Substitutions in a minibinder against a DUF4878 protein

The target was a DUF4878 domain-containing protein from Enterobacterales. Its binding site spanned helices, a strand and nearby loops, with hydrophobic side chains lying among charged and polar ones. All structures and binding outcomes described here were computed, not measured in an assay.

Target sequence: MKKRVSVAMLLIGGILLSGCGEKEPGEVAKDFYLAVEKKDVDKAYGMLYLNDADLNKEMQVKGKLQMIIGESSKSISARGGTKNVEIGEVTMGESTAKVALHVTFKNGTDKNERFNLRQKDKEWKVLLR

Starting minibinder, 63 residues: QSAVERLRKLYNSLKAIPKDSELYDEAAVEFAKRLLENSDKISDEKIEEKIKELVYYLLYYDQ

Computed backbone of the complex, before any changes:
């Protein structure tokens, strides 16, 4: 409480401002997992950590991503679909993060789905691998 | 469509990703290629299982 008020009064509280309005790595990983399940290729693509080569070939890269996402969504559907996603362990580096999601499926099974993330332009993006 | 056809489409998609792309994975391309080369010796059910394994490897961190 006191720290937040002090930073807000200074208006230059970059530490708090850098955390405000941004999705945390856990939330990004969860949203990416759900986008994959729903085959929302445009959303999943926008959440990836991509270099200039990828961004210059958006339609080509997105088309290939669609095949990967389609197969993954099929695998999730074979388990009845996702029942719940809980953000588990989050390990932070300077501009990197590792997130474990606890996913339960409607067939009664569960998995820990792990993601690497990297920050680009102050936004957390998913690294596939 | 058959498991072999899905595998071929997946292999072609992975191979076509630019090599300087963040999405390119040489190990995945080789895995899919070898699986295709041996597809006549493997049941459709086994190929399906391997597709699931490959896609899981491509999407999630497992180190």
């Amino acid at each position: 409480m006191k720290k937040r008020v002090s930073v807000a009064m200074l208006l230059i509280g970059g530490i708090l401002l850098s955390g405000c309005g941004e999705k945390e790595p856990g939330e990004v990983a969860k949203d990416f997992y759900l986008a994959v399940e729903k085959k929302d290729v445009d959303k999943a693509y926008g959440m990836l950590y991509l270099n200039d080569a990828d961004l210059n070939k958006e339609m080509q890269v997105k088309g290939k991503l669609q095949m990967i996402i389609g197969e993954s969504s099929k695998s999730i559907s074979a388990r009845g679909g996702t029942k719940n996603v809980e953000i588990g362990e989050v390990t932070m580096g300077e501009s990197t993060a590792k997130v474990a999601l606890h996913v339960t499926f409607k067939n009664g099974t569960d998995k820990n789905e792990r993601f690497n993330l990297r920050q680009k332009d102050k936004e957390w993006k998913v690294l596939l691998r | 469509q058959s498991a072999v056809e899905r595998l071929r489409k997946l292999y072609n998609s992975l191979k076509a990703i630019p090599k300087d792309s963040e999405l390119y994975d040489e190990a995945a391309v080789e895995f899919a290629k070898r699986l295709l080369e041996n597809s006549d010796k493997i049941s459709d059910e086994k190929i399906e299982e391997k597709i699931k394994e490959l896609v899981y490897y491509l999407l999630y961190y497992d180190q």

In the starting model, the binder's first and third helices lay against the target helix bearing Lys64, Met67, Ile68 and Glu71. The loop after the first helix reached target Tyr49, Asn51 and Asp54, while the tail met the target strand from Glu113 to Asn116. Each variant was made from, and compared with, the best design so far, called the reference.

The first variant, Ser43→Glu, was expected to reduce affinity greatly. Ser43 sat in a binder loop with no lasting target contact, yet with glutamate there the binder could not be reliably placed. The contacts did not explain this, although serines just ahead of a helix often stabilize it, so the binder's fold may have suffered.

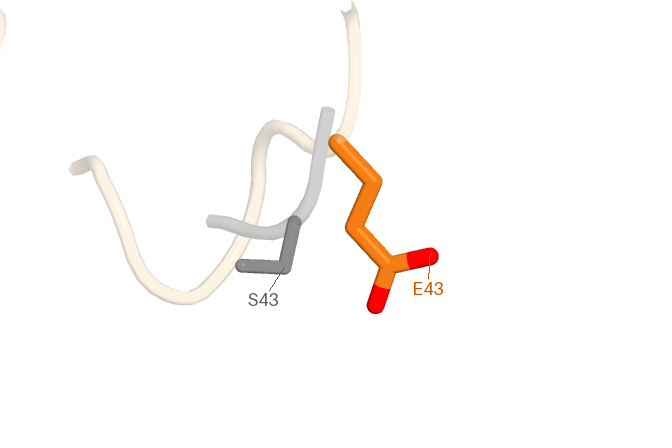
Ser43→Glu overlaid on the reference pose, with the old side chain gray and the new one orange; target residues, blue in other close-ups, are too distant to appear. In every panel, a dashed line is a polar contact in that particular model; some don't hold up in repeat predictions, and the text doesn't count them.

With Leu10→Lys, in the first helix, computed binding fell sharply. Leucine had only grazed target Met67 and Ile68, but the lysine variant had no dependable bound position. A charge was probably hard to accommodate in these hydrophobic surroundings.

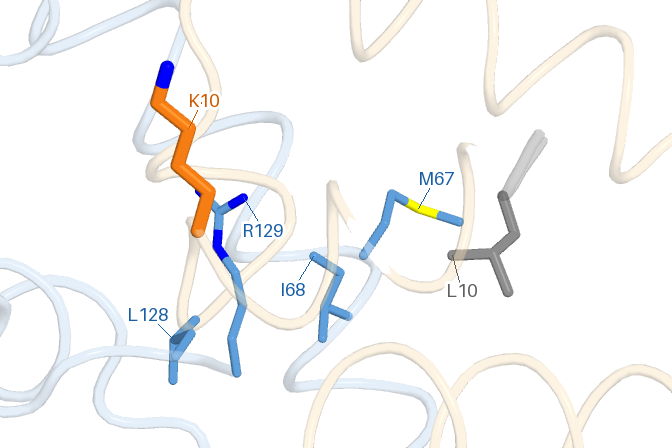
Leu10→Lys overlaid on the reference pose, with target Met67, Ile68, Leu128 and Arg129.

Tyr56→His, in the third helix, was expected to help, and this variant became the reference. Like tyrosine, histidine lay against target Glu113 and hydrogen-bonded to it. Elsewhere, binder Lys9 gained contact with target Met67, and binder Leu23 with target Leu65. The smaller ring may have satisfied the carboxylate while letting the binder settle more closely.

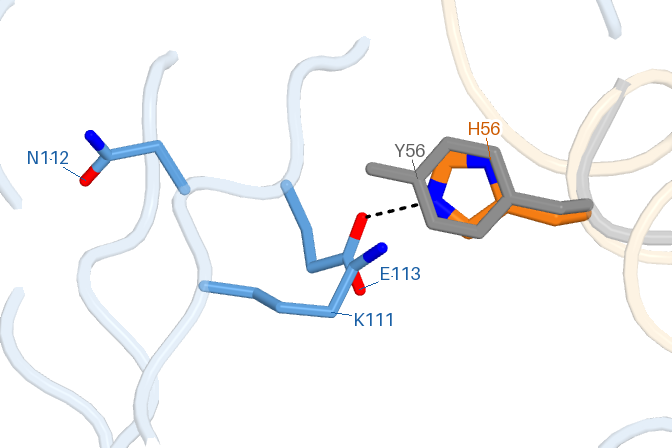
Tyr56→His beside target Lys111, Asn112 and Glu113.

The predicted effect of Leu23→Gln, in the loop after the first helix, was strongly negative. Leucine had nestled against target Val61, Leu65 and Leu128, whereas glutamine gave no convincing complex. These aliphatic side chains offer an amide no hydrogen-bond partners, which likely made it costly to bury.

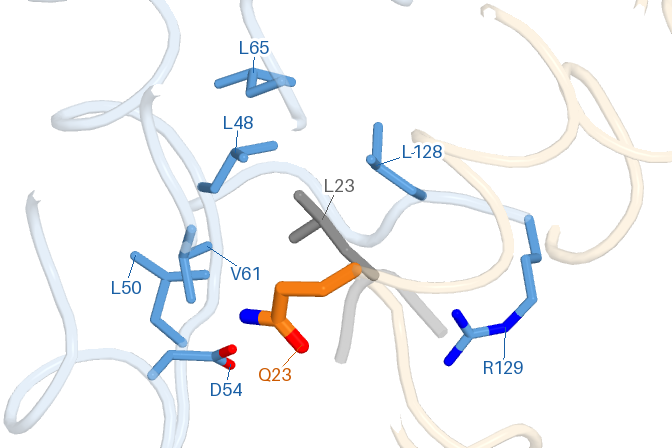
Leu23→Gln overlaid on the reference pose, with target residues including Val61, Leu65 and Leu128.

Leu58→Asp, in the third helix, was expected to hurt severely. The leucine had rested on target Ile68, and with aspartate the binding mode became uncertain. A short, charged side chain presumably gave up hydrophobic contact and would also have had to shed water beside a nonpolar surface.

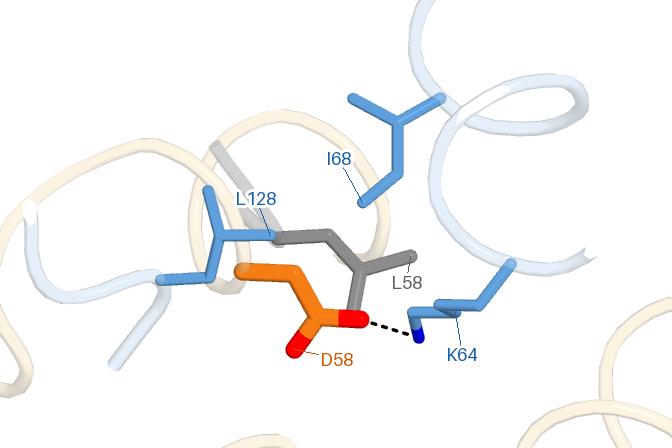
Leu58→Asp near target Lys64, Ile68 and Leu128.

Computed binding dropped steeply with Leu10→Ala. Leucine's light contact with target Met67 and Ile68 gave way to a complex with no well-defined arrangement. Since alanine is neutral, charge alone could not account for both losses at this position. Hydrophobic bulk seemed necessary, perhaps to support the binder's own core.

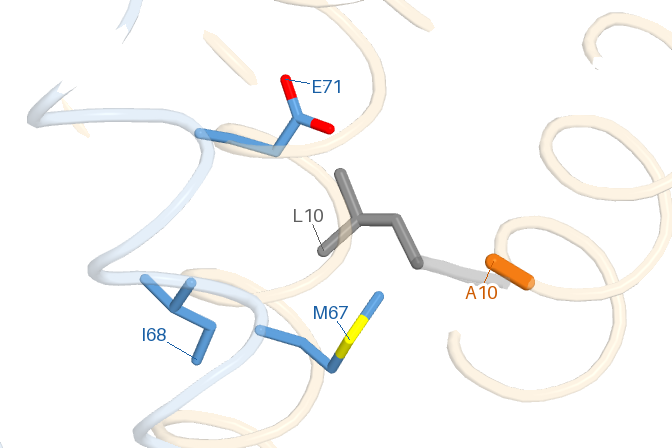
Leu10→Ala overlaid on the reference pose, with target Met67, Ile68 and Glu71.

In the binder's tail, Tyr61→Pro had a large negative predicted effect. Tyrosine had formed a backbone-to-backbone hydrogen bond with target Arg114 and lain against that residue, Phe115, Asn116 and Arg129. Proline touched only target Leu128, which binder Leu23 no longer reached. Lacking an amide hydrogen and restricting the backbone, proline probably could not pair with the target strand or replace the broad ring.

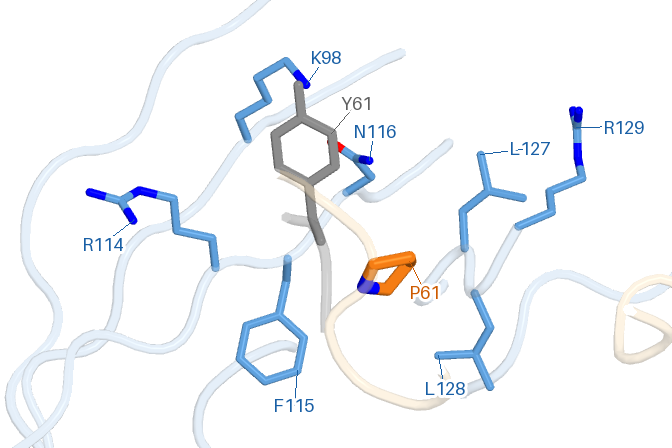
Tyr61→Pro with target residues including Arg114, Phe115, Asn116, Leu128 and Arg129.

Ser13→Val, in the first helix, left computed binding about the same and was not kept. Serine had touched target Met67, and valine reached Lys64 as well. Extra contact with these flexible side chains apparently added little.

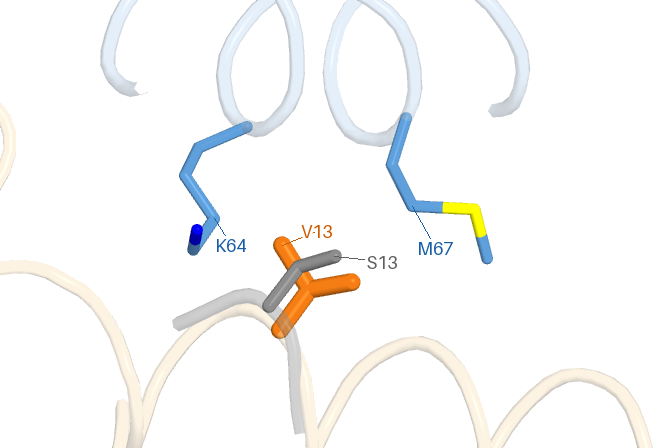
Ser13→Val beside target Lys64 and Met67.

The loop substitution Glu22→Val was expected to enhance affinity, and it joined His56 in the reference. Glutamate had contacted target Leu50 and Asn51; valine contacted Tyr49 and Asn51 and kept the backbone hydrogen bond to Asp54. Removing a negative charge near that aspartate may have helped, as may valine's compact shape. Neighboring contacts shifted too: binder Ile17 gained target Gln60 and Val61, and binder Leu14 traded target Ile68 for Lys64, while binder Ser13 and Leu23 lost target Met67 and Val61, respectively.

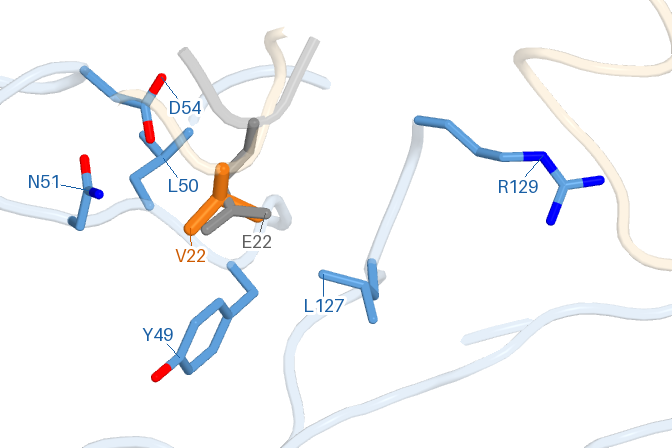
Glu22→Val with target residues including Tyr49, Leu50, Asn51 and Asp54.

The predicted effect of Leu10→Ile was roughly neutral, so leucine stayed. In this reference leucine rested on target Met67, and isoleucine added target Glu71, amid mixed gains and losses elsewhere. Together with the lysine and alanine results, this suggested that the position needed a large hydrophobic residue but tolerated different branching.

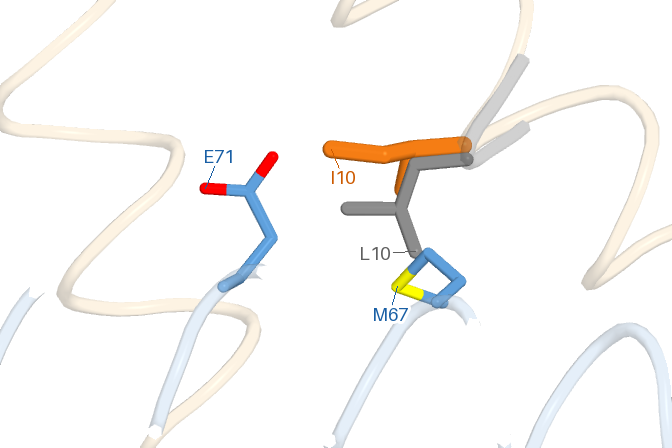
Leu10→Ile beside target Met67 and Glu71.

Ile51→Asn, in the third helix, was expected to hurt. Both residues lay against target Glu71, while contacts shifted along the first helix and binder Ile17 lost target Gln60 and Val61. The local contact offered no explanation, but asparagine is less hydrophobic and less favorable in helices, and may have supported the binder's shape less well.

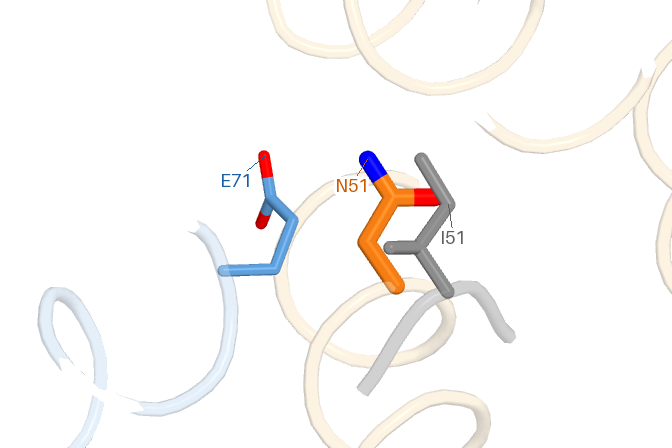
Ile51→Asn beside target Glu71.

Computed binding hardly moved with Leu59→Ser, near the end of the third helix, and the reference was retained. Leucine had sat against target Phe32, Val36, Ile68 and Leu128, whereas serine merely brushed Ile68, Ser72, Phe115 and Leu128. Losing such hydrophobic packing is usually costly, and the contacts did not reveal why it was tolerated here.

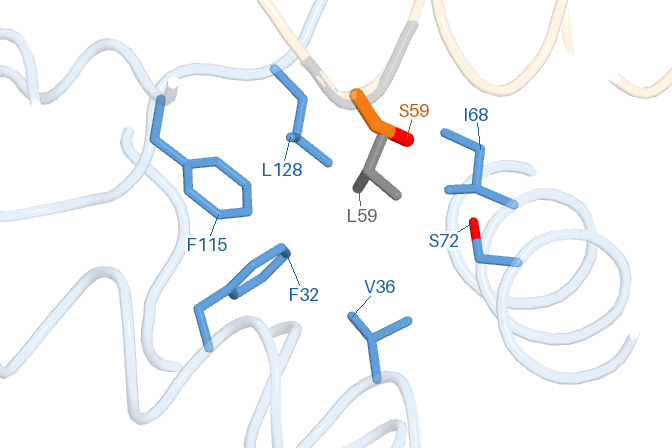
Leu59→Ser among target Phe32, Val36, Ile68, Ser72, Phe115 and Leu128.

Val22→Ile was expected to reduce affinity. Isoleucine kept the backbone hydrogen bond to target Asp54 and the contact with Asn51, but exchanged Tyr49 for Leu48, Leu50 and Asp54. Binder Ser13 and Leu14 also moved from target Lys64 to Met67 and Ile68. Even one extra carbon may have changed how the loop was seated, so touching more residues did not mean fitting better.

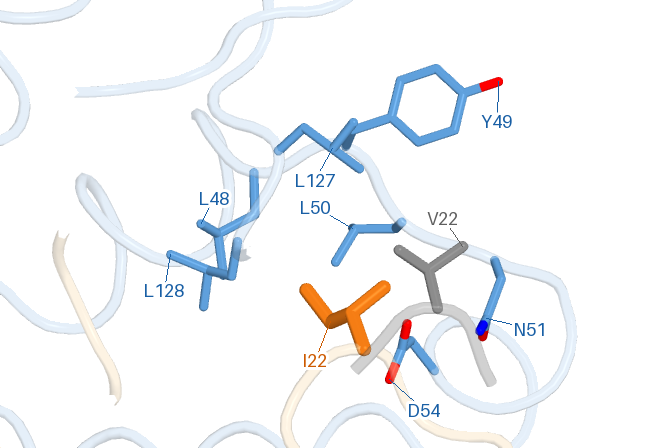
Val22→Ile with target residues including Leu48, Tyr49, Leu50, Asn51 and Asp54.

Leu59→Met was expected neither to help nor to hurt, and was not carried forward. Methionine preserved leucine's contacts with target Phe32, Val36, Ile68 and Leu128 and added Ser72 and Phe115. With serine also tolerated, the predictions seemed insensitive to how fully this pocket was filled.

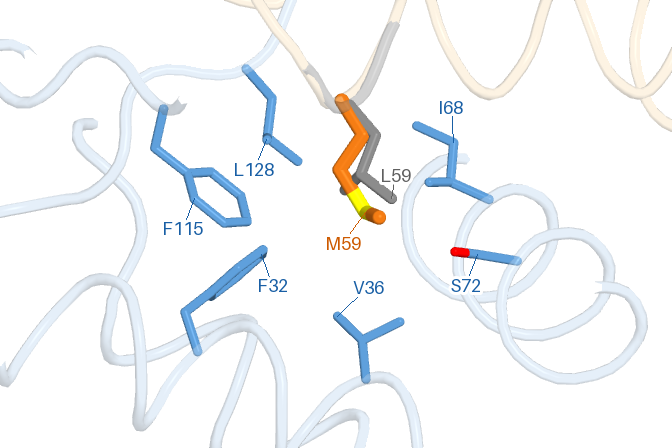
Leu59→Met among target Phe32, Val36, Ile68, Ser72, Phe115 and Leu128.

With Tyr60→Leu, in the tail, computed binding went down. Tyrosine had lain against target Glu113 and Phe115 and made a backbone hydrogen bond to Arg129. Leucine only skimmed target Arg114 and Arg129, and binder His56 lost its hydrogen bond to target Glu113. The shorter, branched side chain probably held this region against the strand less well.

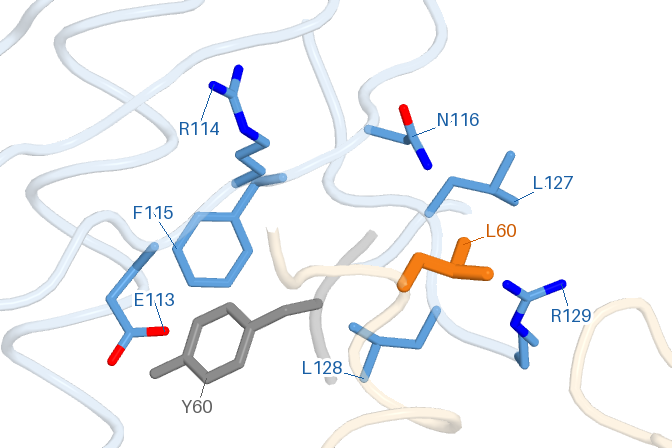
Tyr60→Leu with target residues including Glu113, Arg114, Phe115 and Arg129.

The predicted effect of Tyr60→Phe was negative. The ring still met target Glu113 and Phe115 and also reached Tyr33, but the backbone hydrogen bond to Arg129 disappeared, as did the contact of binder Gln63 with target Arg114. An aromatic ring alone was evidently not enough. Tyrosine's hydroxyl may have helped position the tail among these charged residues.

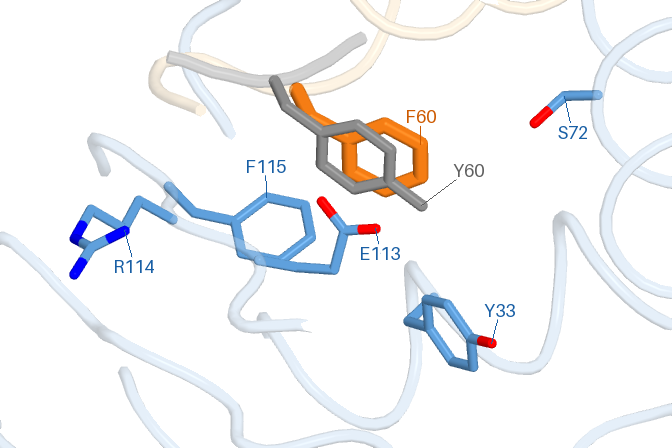
Tyr60→Phe near target Tyr33, Ser72, Glu113, Arg114 and Phe115.

The best design overall carried Glu22→Val/Tyr56→His. Its predicted binding was far better than that of the starting design, and its interface was modelled with confidence.

Final sequence: QSAVERLRKLYNSLKAIPKDSVLYDEAAVEFAKRLLENSDKISDEKIEEKIKELVHYLLYYDQ

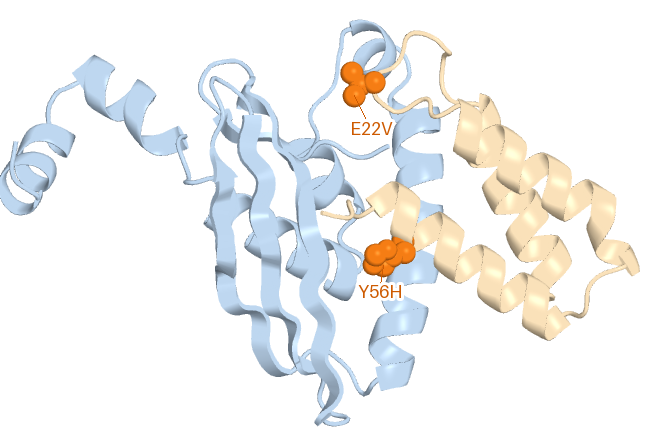
The final complex, with the target pale blue, the binder pale orange, and binder Val22 and His56 as orange spheres.

For this target, the predictions favored large aliphatic side chains facing the helix around Met67 and Ile68: leucine or isoleucine at binder position 10, leucine at 23 and 58, and isoleucine at 51. Near target Tyr49 and Asp54, they preferred a compact valine at binder position 22 to either glutamate or isoleucine. Along the target strand, they favored binder His56 as a hydrogen-bond partner for target Glu113, Tyr60 with both its ring and hydroxyl, and Tyr61 with a backbone able to pair with target Arg114. Binder positions 13 and 59 tolerated the substitutions tried without benefiting from them. The predictions argued against polar or charged replacements at 10, 23, 51 and 58, too small a side chain at 10, proline at 61, and glutamate in place of Ser43, even though that serine lay away from the target.